Side-chain substitutions in a nanobody against a DUF465 domain-containing protein

The target was a DUF465 domain-containing protein from Alphaproteobacteria, or possibly one domain of it: MPDPEALAEIEQRIAIIRDNLRELVEQAAGYSGAADEELNSDRIANQQARLDALLKERDELLKQ

The starting binder was a nanobody, numbered here sequentially rather than by an antibody scheme: ELQLVESGGGLVQAGGSLTVSCAASGFTDSNLPMHWSRQAPGKERELVATIFAGDRKTYADTVKGRFTISRDNAKNTLYLQMNSLKPEDTAMYYCARLAFDGGWRFYWGQGTQVTVSG

No affinity measurements underlie this account; the structures and outcomes alike were computed.

The first mutant carried Thr58Leu in CDR2 of the binder, where the threonine had rested against target Arg22. According to the prediction, Thr58Leu made the binder much worse at holding the target than the starting design, which remained the baseline. The mutant could not be placed on the target with confidence, so its contacts were unknown. The longer leucine may have fitted poorly in a space suited to a small, partly polar side chain.

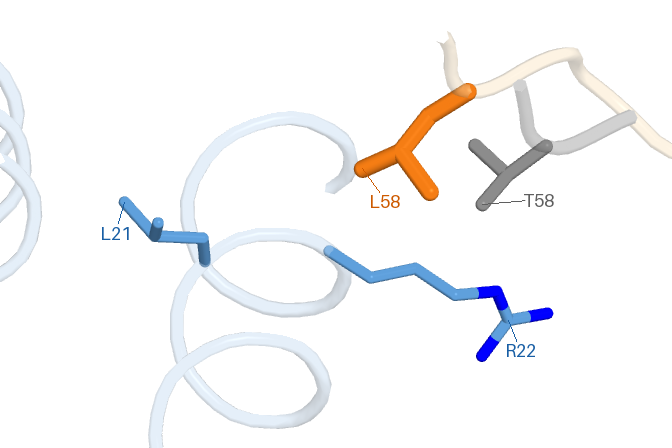
Thr58Leu beside target Leu21 and Arg22, with the old side chain in gray, the new one in orange and target residues in blue. Throughout, dashed lines are the polar contacts of just the one model drawn; only those that persist from model to model count as bonds in the text.

Arg56Asp reversed the charge of a CDR2 residue that lay against target Arg18, positive beside positive. With this substitution, the target was predicted to find the binder a looser partner, and the arginine was kept. Asp56 did form a salt bridge with Arg18, and binder Pro33 reached target Gln48, but framework Arg45 lost its hydrogen bond to the backbone of target Tyr31. Pairing the charges was apparently not enough, perhaps because an aspartate is costly to strip of water and offers little surface for packing.

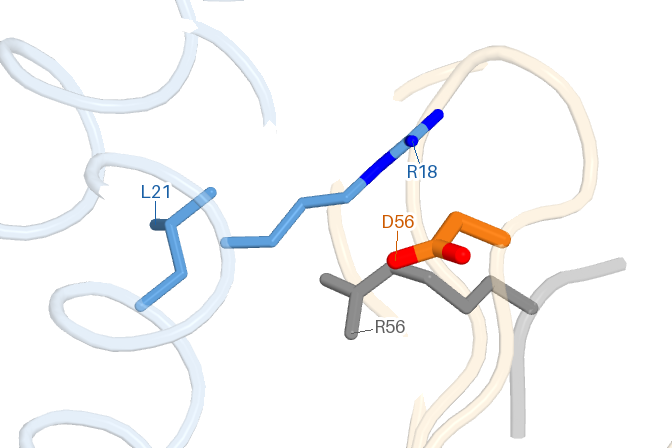
Arg56Asp with target Arg18 and Leu21.

In CDR3, Leu98Asp replaced a leucine that sat on target Ser41, Ile44 and Ala45. The modelled complex was likely far looser than with the baseline, and the substitution was dropped. No reliable binding arrangement emerged. Ile44 and Ala45 present a nonpolar patch of helix, which would probably give a carboxylate little in return for the water it shed.

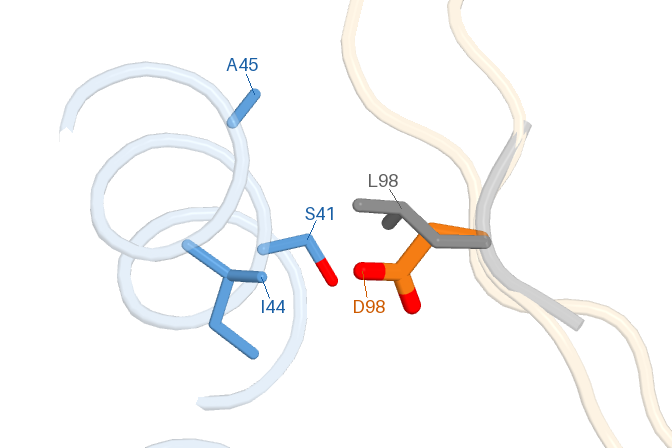
Leu98Asp, laid onto the pose of the earlier design, with target Ser41, Ile44 and Ala45.

Asn31Asp altered a CDR1 residue that formed a hydrogen bond with target Asp52. The change seemed to hurt predicted binding and was not retained. The position of this mutant on the target was uncertain, but a plausible cause was that an amide able to donate a hydrogen bond to Asp52 had become a negative group that would repel it.

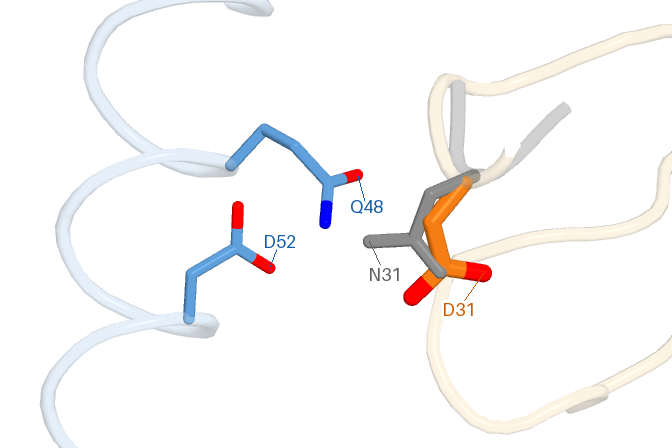
Asn31Asp with target Gln48 and Asp52.

Arg56Asn put a short, neutral amide in place of the binder arginine that lay against target Arg18. With it included, the binder was expected to track the baseline closely, and the baseline stood. Asn56 still touched Arg18. Binder Asn31 gained a backbone hydrogen bond to target Gln48, while binder Pro33 and Ala53 met target Gln48 and Leu51, respectively. Neither these additions nor the removal of the like charge appeared to bring a net benefit.

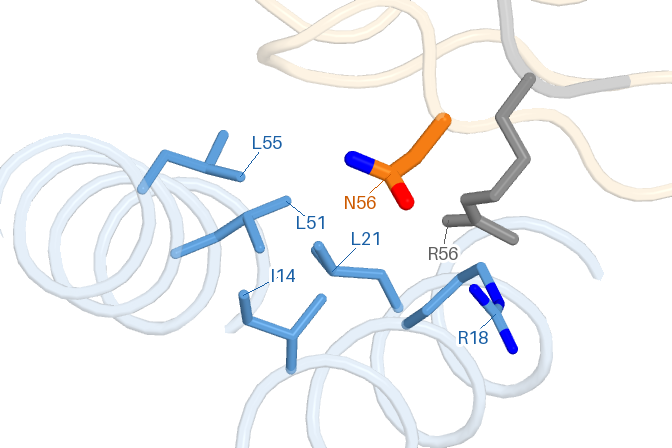
Arg56Asn with target Ile14, Arg18, Leu21, Leu51 and Leu55.

Arg56Met exchanged the same arginine, next to target Arg18, for a flexible nonpolar chain. According to the prediction, it made the binder no better or worse at holding the target, and it was set aside. Met56 spread over target Ile14, Arg18 and Leu51. The gains elsewhere seen with asparagine recurred, although binder His35 lost touch with target Ala29. The wider reach of the methionine was thus a poor guide to the outcome.

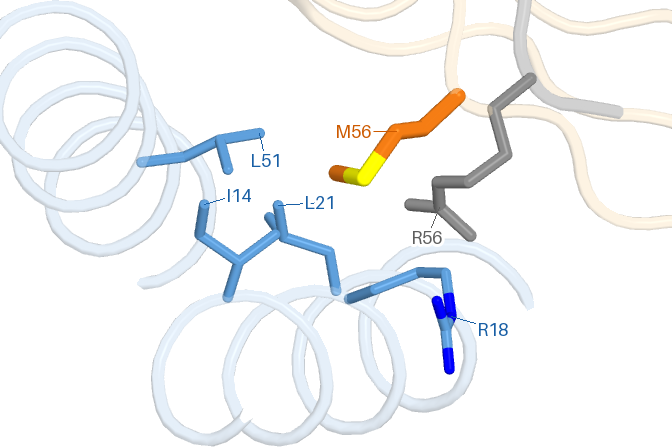
Arg56Met with target Ile14, Arg18, Leu21 and Leu51.

Arg56Tyr introduced an aromatic ring where the binder arginine had met target Arg18. The target was predicted to find this mutant a tighter partner, and it became the baseline. Tyr56 lay against Arg18 without the repulsion between like charges. Because asparagine and methionine had also removed the charge, to no effect, the advantage probably came from the ring, whose flat face is well suited to an arginine side chain.

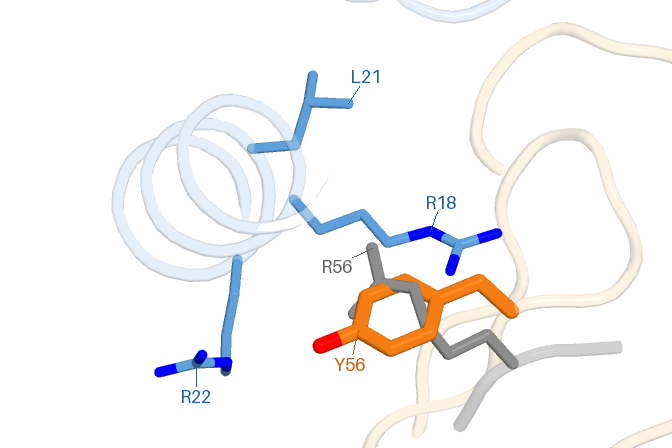
Arg56Tyr with target Arg18, Leu21 and Arg22.

On the Tyr56 background, Trp104Tyr reduced the size of a CDR3 aromatic that covered target Ser41, Asp42 and Ala45. The computed complex was likely no different in strength from the baseline, so the tryptophan stayed. Tyr104 held on to Ser41 and Ala45 but no longer reached Asp42, which suggested that the Asp42 contact contributed little.

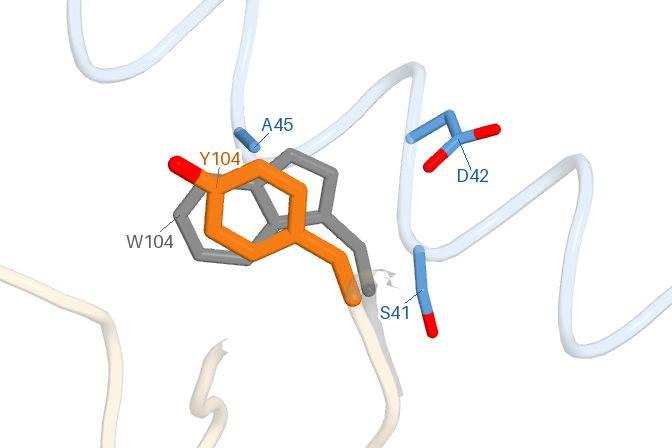
Trp104Tyr with target Ser41, Asp42 and Ala45.

Leu32Ile moved the branch point of a CDR1 side chain that only grazed target Gln48. The substitution seemed to weaken modelled binding and was discarded. Ile32 made no consistent contact with the target, and its neighbour Pro33 came away from target Ile44. Branching closer to the backbone may have shifted the loop, which would explain how so marginal a residue could matter.

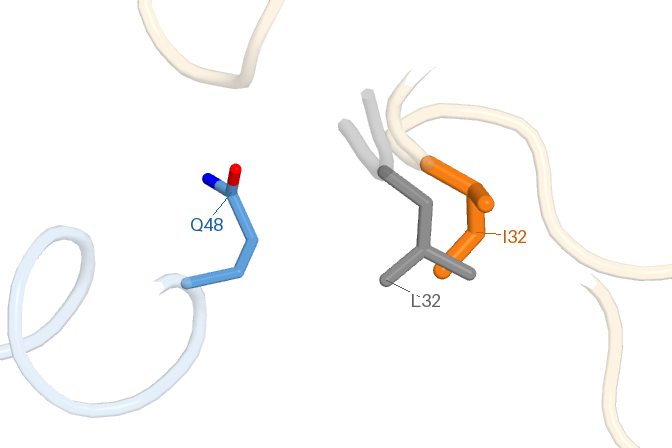
Leu32Ile with target Gln48.

Asn31Asp was then made in the Tyr56 baseline, in which binder Asn31 merely brushed target Gln48. The resulting binder was expected to perform much like the baseline, and the asparagine was retained. Asp31 sat near the like charge of target Asp52 without an evident penalty. The same substitution had been unfavorable in the starting design, possibly because Asn31 there had a hydrogen bond to Asp52 to lose.

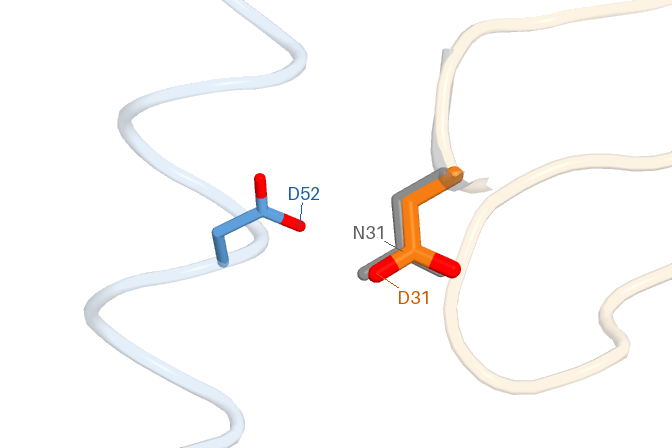
Asn31Asp with target Asp52.

Leu98Phe placed a larger, aromatic side chain at the CDR3 position resting on target Ser41, Ile44 and Ala45. According to the prediction, it made the binder much better at holding the target, and it joined Tyr56 in the baseline. Phe98 touched the same target residues as the leucine. Binder Asn31 gained a backbone hydrogen bond to target Gln48, and binder Leu32 and Phe52 settled against target Gln48 and Arg22, respectively. Meanwhile binder Pro33 and Phe106 left target Ile44, and binder Trp104 left target Asp42. The broad ring probably covered the nonpolar patch more fully, with the surrounding loops adjusting to it.

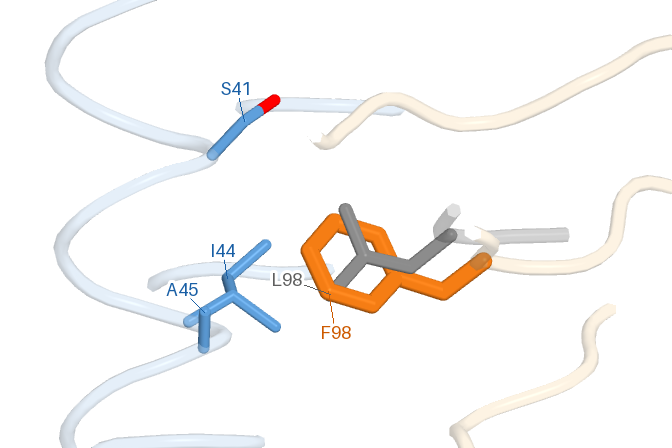
Leu98Phe with target Ser41, Ile44 and Ala45.

Phe98Thr replaced that ring on target Ser41, Ile44 and Ala45 with a small side chain bearing a hydroxyl. The target was predicted to find this binder a far looser partner, and Phe98 was kept. Thr98 formed a hydrogen bond with Ser41 and still touched Ile44, but fell short of Ala45. Binder Asn31 gained a hydrogen bond to target Asp52, and binder Leu32 and Pro33 found new packing, whereas backbone hydrogen bonds to target Gln48, Arg18 and Ser41 disappeared. Taken with the aspartate and leucine results, this implied that nonpolar bulk mattered more at position 98 than a hydrogen bond.

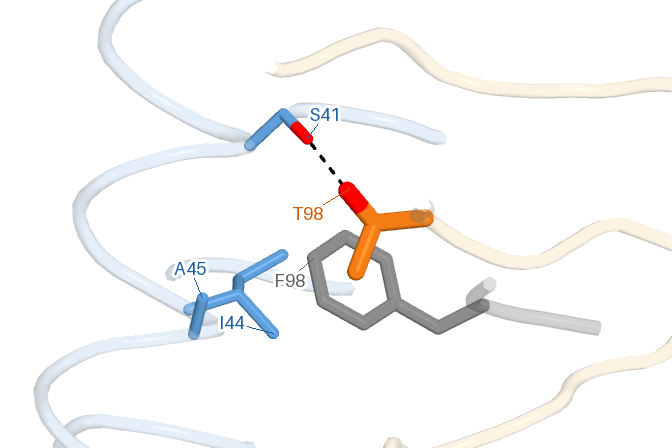
Phe98Thr with target Ser41, Ile44 and Ala45.

Ala53Ser added a hydroxyl to a CDR2 residue whose backbone was hydrogen-bonded to target Arg18. The modelled complex was likely about as tight as with the baseline, and the substitution was not carried forward. Ser53 bonded instead to target Gln48 and Asp52, and binder Pro33 took over from Leu32 against Gln48. The new hydrogen bonds may only have made up for those given up with Arg18 and with water.

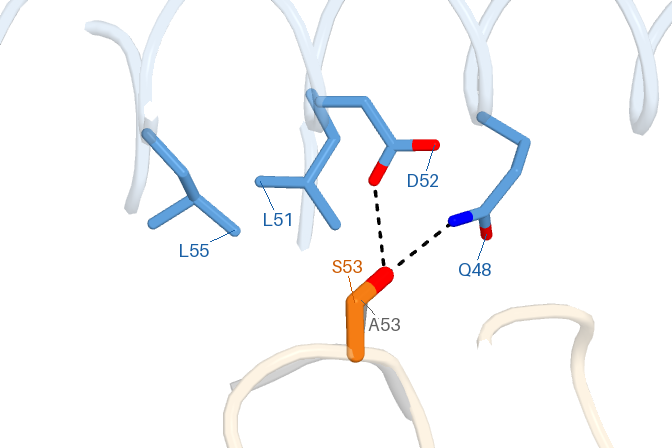
Ala53Ser with target Gln48, Leu51, Asp52 and Leu55.

Pro33Leu changed a CDR1 proline that made glancing contact with target Val25, Ile44 and Gln48. The change seemed to hurt in the prediction, so the proline remained. Leu33 packed against Val25, and binder Phe106 regained target Ile44. However, binder Asn31 and Leu32 both lost their hold on Gln48, and the backbone bond from binder Ala53 to target Arg18 was broken. The rigid proline probably helped to position its neighbours.

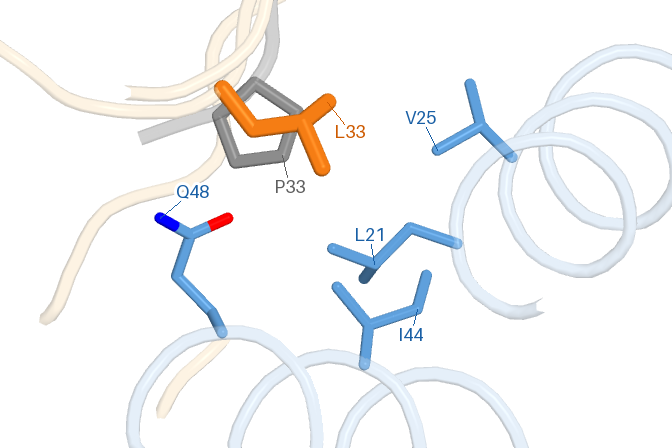
Pro33Leu with target Leu21, Val25, Ile44 and Gln48.

Gly54Glu gave a long acidic side chain to a CDR2 position that had scarcely reached target Arg18 and Leu55. With it included, the binder was expected to outbind the baseline, and Glu54 was carried forward with Tyr56 and Phe98. The glutamate formed salt bridges with target Arg18 and Arg58 and lay along Leu55. Binder Pro33 and Phe106 gained contact with target Val25 and Ile44, respectively, and framework Arg45 bonded to the backbone of target Tyr31. These gains apparently outweighed the nearby negative charge of target Asp59 and the loss of the bond from binder Ala53 to Arg18.

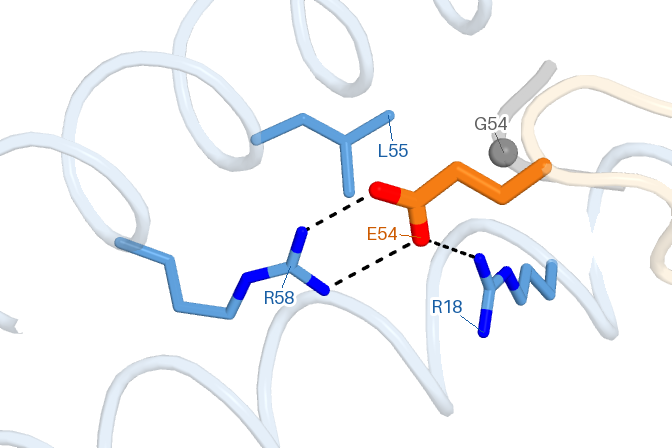
Gly54Glu with target Arg18, Leu55 and Arg58.

Glu54Asp shortened by one methylene the side chain that bridged target Arg18 and Arg58 and lay on Leu55. According to the prediction, it made the binder much worse at holding the target, and the glutamate was retained. Asp54 kept both salt bridges but lost Leu55. Binder Arg45, Leu47 and Phe52 picked up packing contacts, yet the hydrogen bonds to target Gln48 and Tyr31 were lost, as was the contact of binder Pro33 with target Val25. The shorter acid may have reached the arginines only by drawing the binder out of position.

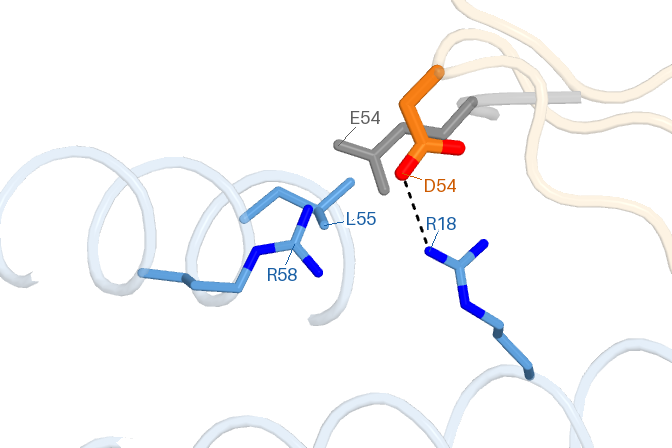
Glu54Asp with target Arg18, Leu55 and Arg58.

Arg105Tyr exchanged a charged CDR3 residue, in faint contact with target Ser41, for an aromatic one. The target was predicted to find the binder an essentially unchanged partner, and the baseline stood. Tyr105 likewise only skimmed Ser41, so the position was probably too peripheral for the exchange to matter.

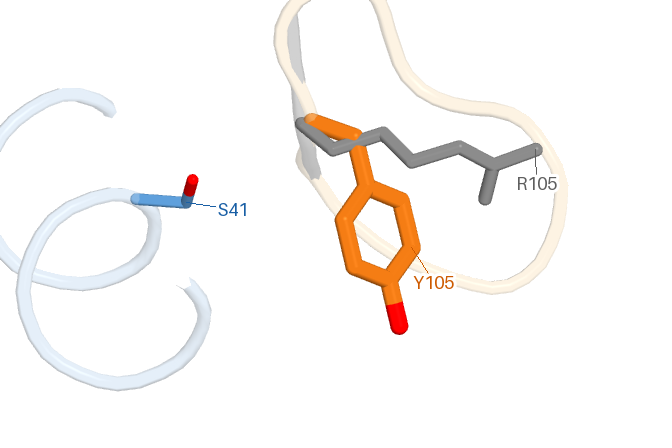
Arg105Tyr with target Ser41.

Phe52Tyr added a hydroxyl to the CDR2 ring that lay on target Leu21 and Val25. The computed complex was likely no tighter or looser than with the baseline, and the phenylalanine was kept. Tyr52 remained on Leu21 but no longer touched Val25, which suggested that either ring served adequately there.

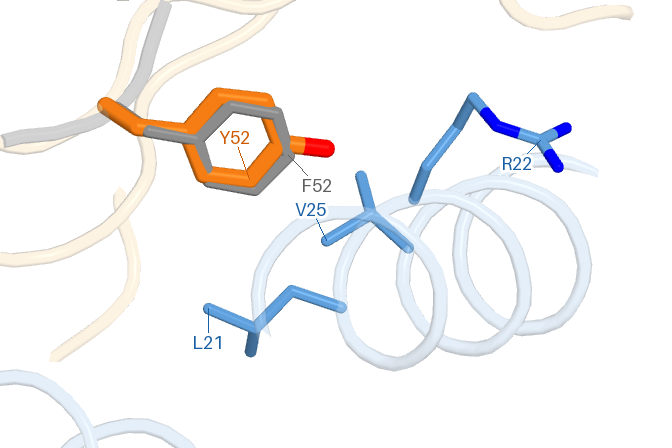
Phe52Tyr with target Leu21, Arg22 and Val25.

The best design overall combined Gly54Glu, Arg56Tyr and Leu98Phe and was predicted to bind far better than the starting nanobody: ELQLVESGGGLVQAGGSLTVSCAASGFTDSNLPMHWSRQAPGKERELVATIFAEDYKTYADTVKGRFTISRDNAKNTLYLQMNSLKPEDTAMYYCARFAFDGGWRFYWGQGTQVTVSG

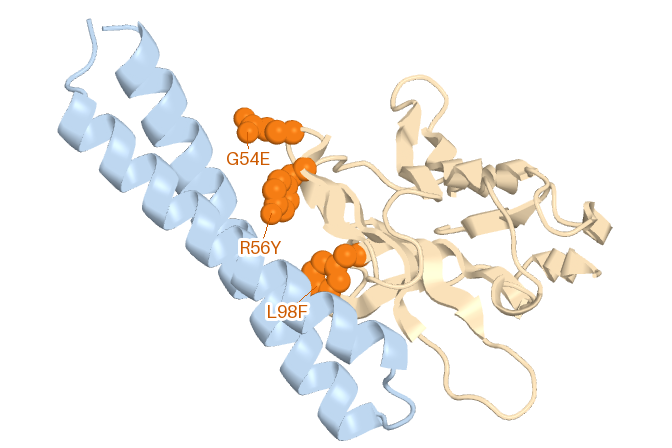
The whole final complex, with the target in pale blue, the binder in pale orange and the side chains that differ from the start as orange spheres.

Taken together, the predictions favored a binder that covered the nonpolar parts of the target's helices and matched its arginines in shape as well as charge. The clearest preference was for a large hydrophobic residue at binder position 98, best of all phenylalanine, over target Ser41, Ile44 and Ala45. Around target Arg18 they favored tyrosine at binder position 56 and glutamate at 54, the latter long enough to pair with both Arg18 and target Arg58 while resting on Leu55. Binder Thr58 was preferred to leucine against target Arg22.

The rest of the modelled interface centred on target Val25, which was surrounded by binder Pro33, His35, Leu47, Thr50, Phe52 and Phe106. Framework Arg45 and Trp108 held the region of target Ala29, and CDR1 met target Gln48. Many of these supporting positions were never varied, although tyrosine was tolerated in place of binder Phe52 and Trp104. The predictions argued against small polar or acidic residues at binder position 98, aspartate at 54 or 56, and the substitutions tried at Leu32 and Pro33. An added hydrogen bond or salt bridge was not in itself a sign of tighter predicted binding, particularly when contacts elsewhere were lost with it.